The target is a restriction endonuclease from Acinetobacter.

Target sequence: MSDTPTVWGVHMGVHVGTEPVEKNYIGIGWSELGDLSQIDADREAFKFALQAKQPDSSMPSIRTQVATIYRFMHVVKTGDYVVYPCKSDRLVYIGIISGDYERANSEDEDPYLNRRPVTWLTPNGVPRNNFSQVALYEIGAYITLFEIKKTAGDFLNAVGIEYQATINKDPIVELQEQELEQEEIPDDETVTKVINESAKYSTEDFIIRRLHR

Starting minibinder sequence: MEFSPEERELALRALRKFEEAGLIADIEFGDMSDEEIIAKVRENVEGSFDLFMYNSASQFDSFEDFKEFVND

Computed backbone of the complex, before any changes:
Amino acid sequence: MSDTPTVWGVHMGVHVGTEPVEKNYIGIGWSELGDLSQIDADREAFKFALQAKQPDSSMPSIRTQVATIYRFMHVVKTGDYVVYPCKSDRLVYIGIISGDYERANSEDEDPYLNRRPVTWLTPNGVPRNNFSQVALYEIGAYITLFEIKKTAGDFLNAVGIEYQATINKDPIVELQEQELEQEEIPDDETVTKVINESAKYSTEDFIIRRLHR
Amino acid sequence: MEFSPEERELALRALRKFEEAGLIADIEFGDMSDEEIIAKVRENVEGSFDLFMYNSASQFDSFEDFKEFVND
């Protein structure tokens, strides 16, 4: 059984600039949790630790933050690719995760003390207009850490790695398959109402209906 | 392509909840109006609400977790 390397997108604060590229890392926040390697590798341990630091946060907020932190720590693997869209120079940097979690020693109140080492394949950066509009769409979510699925090949091709992902059960593939196979998704014109009714239906189902318009 | 009024409201809700949870790294919402936030997002996704939702959900382990977060 073989694993295909995952391509991750990471965003860091605008003021970080090219420091991650110069110092060969990617990072996430949550520095208030201290050394993340001291937390047991299970989601409940991370939830407990984060709740202690954020007593006023809702459980959905805690779980979502924990999901991001846990993914950074234990789902992102050495050998996975990372794409860092750098806002300050408007270049895209592409690298390979080269090691396990490291806690940086910094005296400057650096928000990104939680790090993974990276070997950068594009240390000079790739202009954004080298990428298709669809690829730029996928990295445009502004979210801290996410999997690049649909356009992973575009970013790998930019570093000379031929990659043709087989689309499987992601939301967009499901939309295409459902268009071909069924029409029983409820007709709800407001996505807000759809989410509020979501005990019955998935967000994917309502995305499919909007694509028909 | 424009967001419908309903899509716009959901996008703003999701973005503000992401920001409150510290999950937005490269936008400083600060003094931005709702219109400015949407314009910034549309610039990056060229007005595609479906790609915005796909990208947003990609951060979650499942669509169920995404729905619970947005509905909170």

All structures and binding effects described here are model predictions, so experiments might show something different.

## Variant 1: D26Q and D61Y

With D26Q and D61Y, predicted affinity was lower than for the starting design. In a binder loop, Q26 kept the aspartate's hydrogen bond to target H11 but lost its salt bridge to target K87. In another loop, Y61 gave up a salt bridge to target R43 and found no lasting partner. Removing these charge pairs was a plausible cost, though their effects could not be separated.

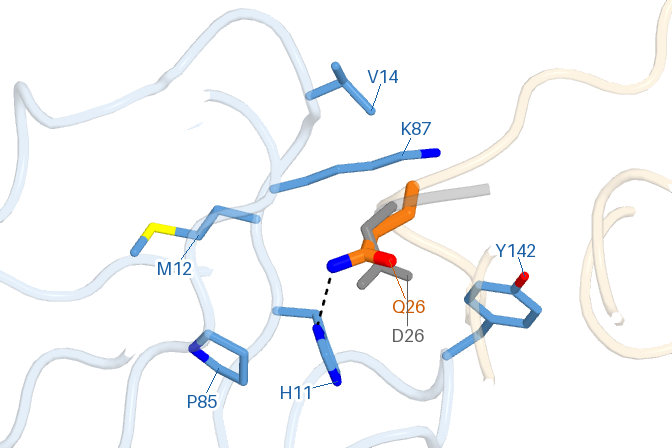
D26Q near target H11, K87 and Y142, with the old side chain in gray, the new one in orange and target residues in blue. Throughout, dashed lines are the polar contacts of just the one model drawn; the discussion ignores those that don't recur across predictions.

## Variant 2: L51M and A57L

L51M and A57L, both in the binder's third helix, came out ahead in the prediction. M51 lay against target Y137, as the leucine had, while L57 reached target L175 from a position where alanine had no regular contact. The binder repositioned, adding hydrogen bonds from its N44 to target K87 and from its Y54 to the backbone of target K150. Extra nonpolar contact may have helped, but neither substitution was tested alone. Both entered the running best.

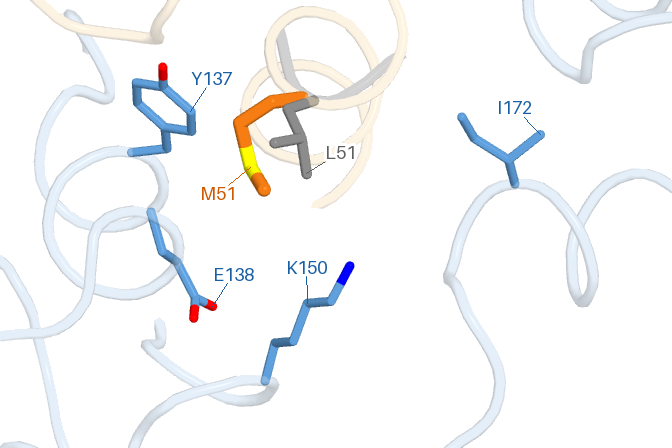
L51M beside target Y137 and E138.

## Variant 3: A25S and F49H

Computed binding went down sharply with A25S and F49H. Loop residue S25 stayed against target H11 and M12 and added hydrogen bonds, including one to target T144. Position 49, in the third helix, had no persistent target contact either way. However, the binder moved, and its Y54 lost contact with target E138 and its bond to the K150 backbone. New hydrogen bonds may not have repaid those losses or the cost of burying a hydroxyl.

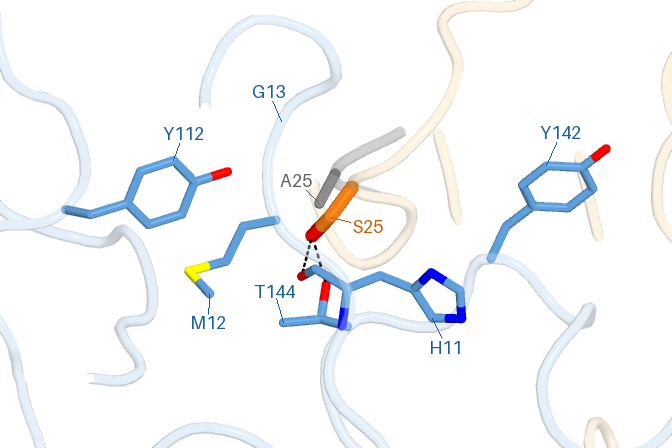
A25S among target H11, M12, G13, Y142 and T144.

## Variant 4: N44Y and Y54W

N44Y and Y54W were expected to hurt binding. Loop residue Y44 rested against target K87 without the hydrogen bond that asparagine had made. In the third helix, W54 still touched target K150 and P171, but exchanged hydrogen bonds to target E138 and the K150 backbone for one to D170. The larger rings apparently did not compensate for the polar contacts they replaced.

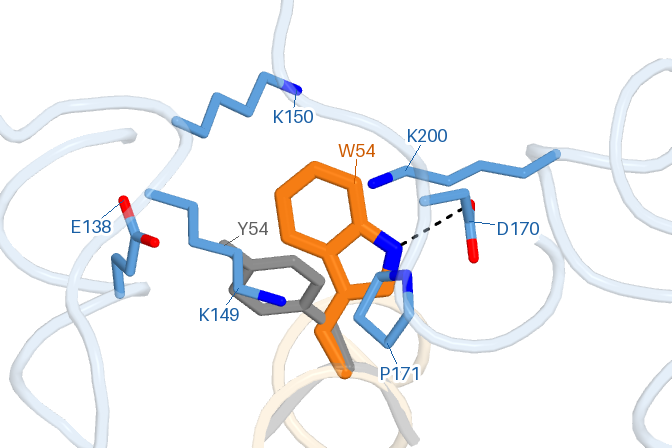
Y54W near target E138, K150, D170 and P171.

## Variant 5: N55K

Predicted affinity increased with N55K, in the third helix. The asparagine had simply touched target A141, whereas the lysine lay along target E138 and hydrogen-bonded to the backbone of E138, G140 and A141. A long side chain ending in a positive charge suits a cluster of backbone carbonyls, which probably explained the gain even as binder N44 and V45 slipped away from target G140. K55 was carried forward.

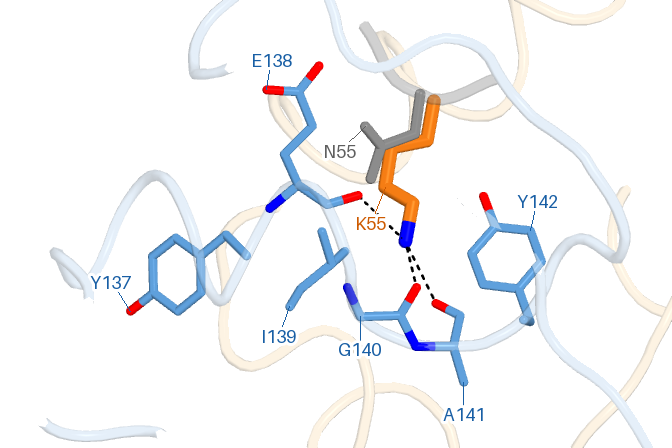
N55K beside target E138, G140 and A141.

## Variant 6: D50E and M53L

The third-helix pair D50E and M53L came out behind the running best in the prediction. Binder D50 had touched target R210 and formed a salt bridge with R213. Glutamate kept the charge but held neither contact, suggesting that side-chain length mattered. Position 53 did not engage the target before or after, although an indirect effect of L53 remained possible.

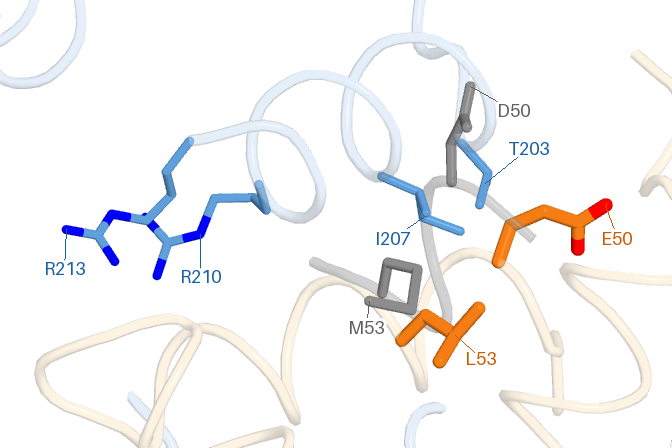
D50E and M53L with target I207, R210 and R213.

## Variant 7: I27P and V45E

Computed binding went up with the loop substitutions I27P and V45E. P27 gave up the isoleucine's contact with target A141. E45 traded the valine's contact with target Y142 for a salt bridge to R90 and a bond from its own backbone to target Q133. As the binder resettled, its D26 moved from target H11 to G13 and V14. The new charge pair, a loop stiffened by proline, or both could have contributed. Both substitutions joined the running best.

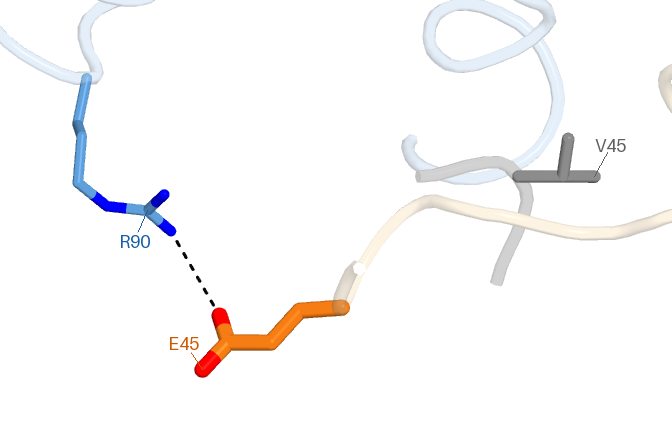
V45E with target R90, the old binder superimposed on the new pose.

## Variant 8: E46G and D72Q

Predicted affinity decreased with E46G and D72Q. Binder loop residue E46 had lain against target L136 and paired with R128, while glycine offered only a backbone hydrogen bond to target Y142. At the binder's C-terminus, Q72 kept the hydrogen bond to target S58 but no longer touched P60. The missing salt bridge and a more flexible loop were possible causes.

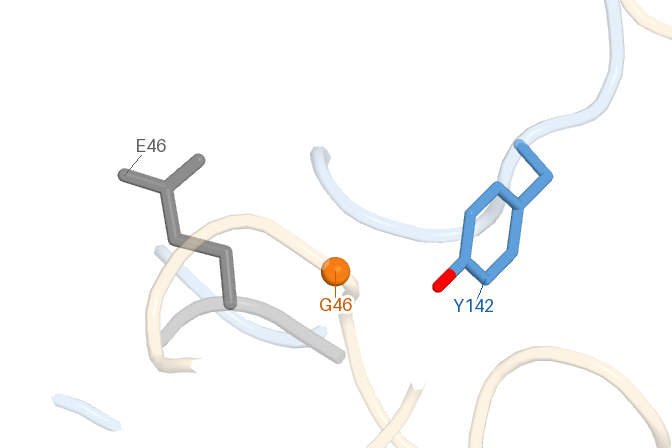
E46G with target Y142, the old binder overlaid on the new pose.

## Variant 9: E45S and F69I

E45S and F69I came out far behind in the prediction. The short, neutral S45 lost the loop's links to target R90 and Q133. In the fourth helix, I69 touched target P60 and S61, where phenylalanine had covered S61 and T64. The binder also changed position. Losing a charge pair and a broad aromatic surface together may have accounted for the size of the drop.

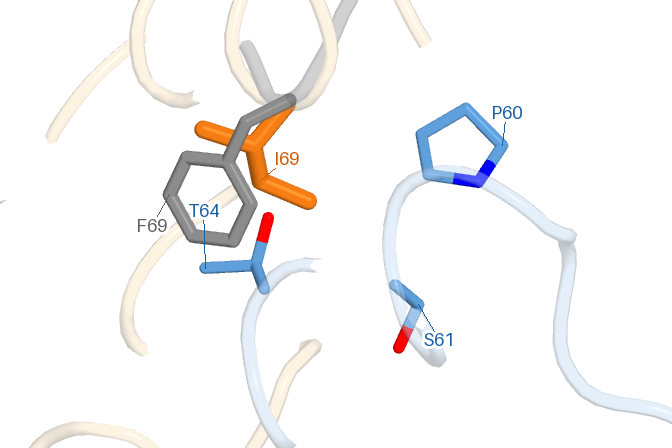
F69I near target P60, S61 and T64, with the old binder placed onto the new pose.

## Variant 10: L57Y

Predicted affinity was much lower with L57Y. In the running best, this third-helix leucine now sat against target I207 and L211, nonpolar residues on a helix. Tyrosine met target P171 instead, and the rearranged complex separated binder D26 from target G13 and V14 while bringing binder E7 near the similarly charged target E204. The bulkier, more polar ring probably fitted the leucine's site poorly.

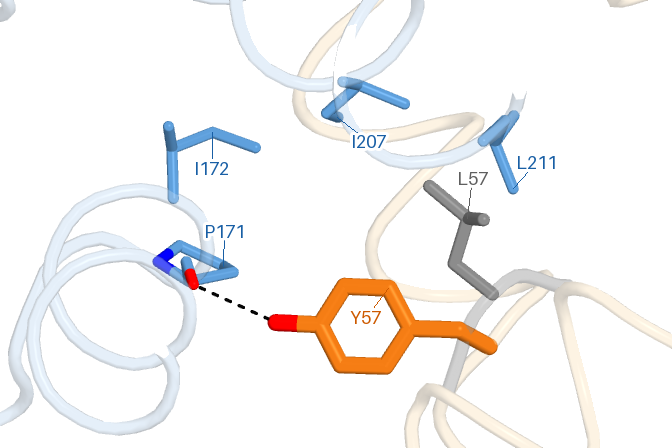
L57Y with target P171, I207 and L211.

## Variant 11: G47Y and L57P

Together, G47Y and L57P were expected to hurt binding greatly. The loop glycine had only grazed the target, whereas Y47 spread across target H11, K87 and G140 through Y142. Meanwhile, P57 lost the contacts with target I207 and L211. Proline lacks the backbone hydrogen that helices use for bonding, so distortion of the third helix may have outweighed the new contacts, although Y47 could also have been unfavorable.

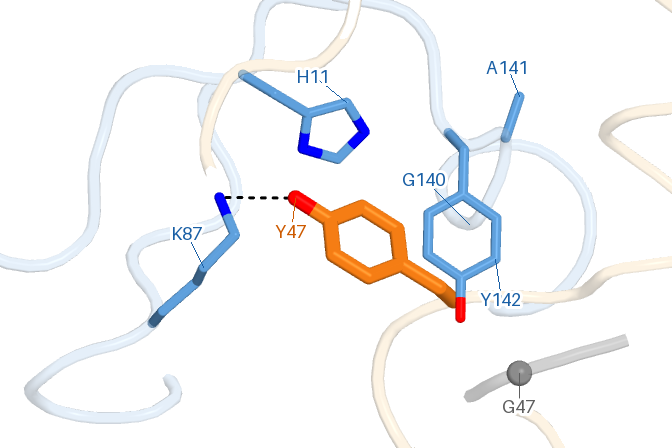
G47Y among target H11, K87, G140, A141 and Y142.

## Variant 12: E2L and F3W

With E2L and F3W in the binder's N-terminal loop, computed binding went down steeply. F3 had just brushed target R210, and neither E2 nor the new residues engaged the target consistently. The binder sat differently, with its D26 parted from target G13 and V14, but the contacts at the substituted positions did not explain why.

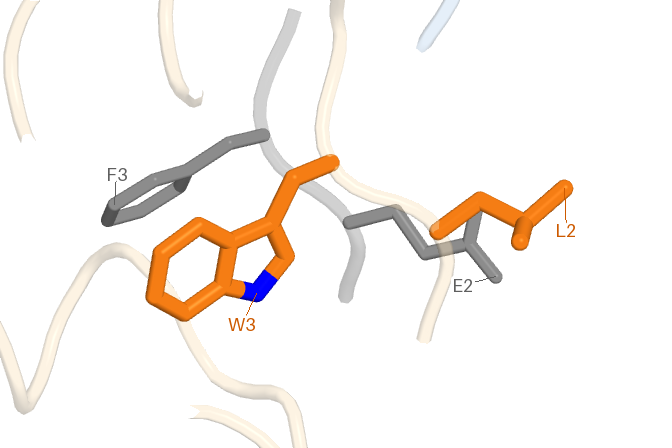
F3W and E2L, with the old binder overlaid on the new pose and no target residue near enough to draw.

## Variant 13: M51D

Predicted affinity decreased greatly with M51D. This third-helix methionine had rested against target Y137 and E138, while aspartate touched only Y137. Binder D26 again left target G13 and V14. Since leucine and methionine had both been accommodated at position 51, the likely problem was placing a short, negatively charged side chain beside an aromatic ring and an acidic residue.

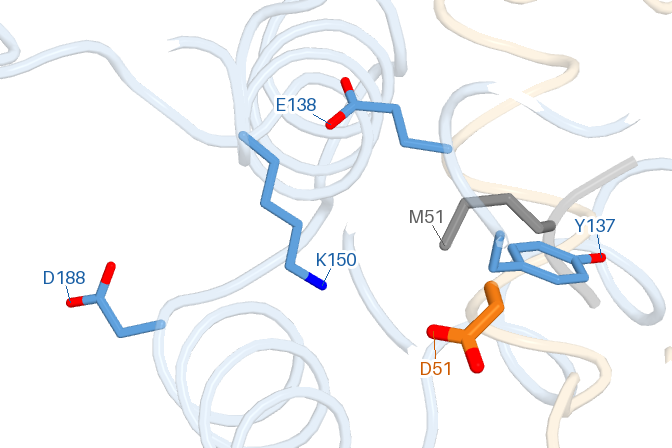
M51D near target Y137, E138 and K150.

## Variant 14: E7F

E7F, in the first helix, left predicted affinity about the same. The glutamate had touched target F206, but phenylalanine found no lasting contact despite its aromatic ring. Elsewhere, binder E46 gained a salt bridge to target R90 and binder L57 lost contact with target I207, changes that may have offset each other. The running best kept E7.

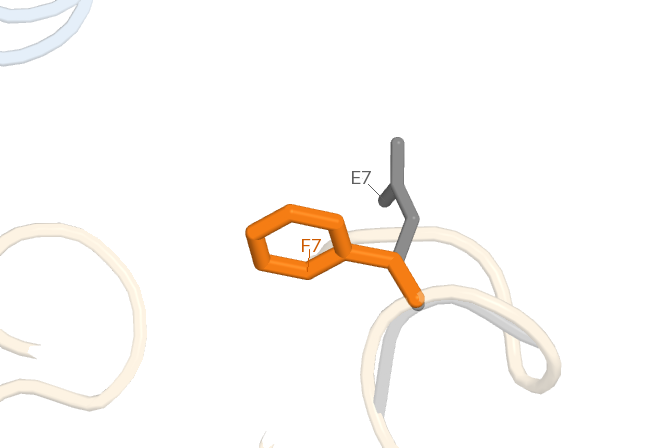
E7F, with the old binder superimposed on the new pose and no target residue within drawing range.

## Variant 15: Q59E and F69L

Q59E and F69L gave a far lower predicted affinity. In the third helix, E59 stayed against target I143 and reached F146 and the E147 backbone, but bonded to target R71 through its own backbone and formed no salt bridge. In the fourth helix, L69 kept target T64 and exchanged S61 for P60. An unpaired charge near nonpolar residues, the missing aromatic ring, or both may have been responsible.

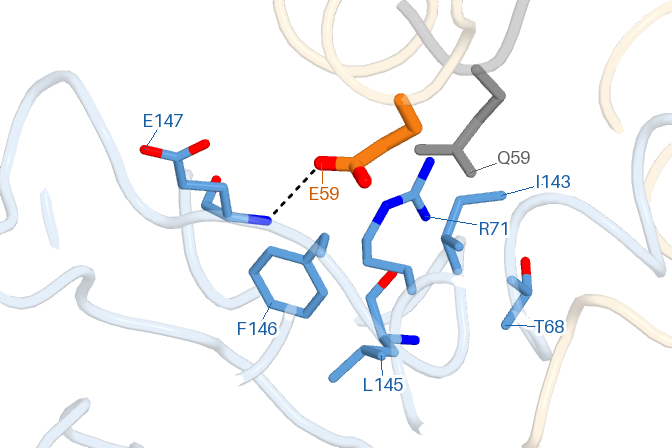
Q59E among target R71, I143, F146 and E147.

## The resulting design

Variant 7 was the overall best. It carried I27P, V45E, L51M, N55K and A57L, and came out far ahead of the start in the prediction, with a confidently modelled interface.

Final sequence: MEFSPEERELALRALRKFEEAGLIADPEFGDMSDEEIIAKVRENEEGSFDMFMYKSLSQFDSFEDFKEFVND

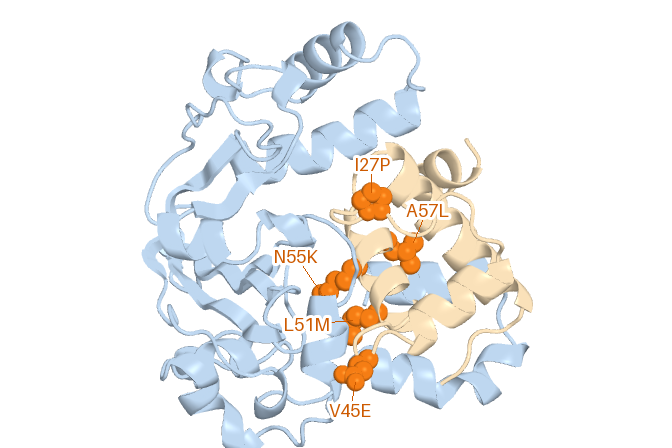
The final complex, with the target in pale blue, the binder in pale orange and side chains that differ from the start as orange spheres.

## What the predictions favored

The predictions favored nonpolar cover for the target loop bearing Y142 and I143. Binder L15, I24, F29 and V41 surrounded the tyrosine, F18 and F52 met the isoleucine, and L23 bonded to neighboring target T144 while touching W30, T64 and T68. These binder positions were never varied, so their importance was inferred from structure alone.

The clearest preferences came from single substitutions in the binder's third helix. Lysine was favored over asparagine at 55, ending up paired with target E138. Position 51 suited a nonpolar side chain such as methionine beside target Y137, and position 57 suited leucine facing target I207 and L211. Paired substitutions gave weaker support for acidic residues at binder 26, 45, 46 and 50, opposite target K87, R90, R128 and R210 respectively, and for phenylalanine at 69 against target S61 and T64.

The predictions argued against aspartate at 51 and tyrosine at 57 and, less directly, against proline in the third helix or removing the paired acids. Larger rings and extra hydrogen bonds were no guarantee of higher predicted affinity, particularly when the binder moved and gave up contacts elsewhere.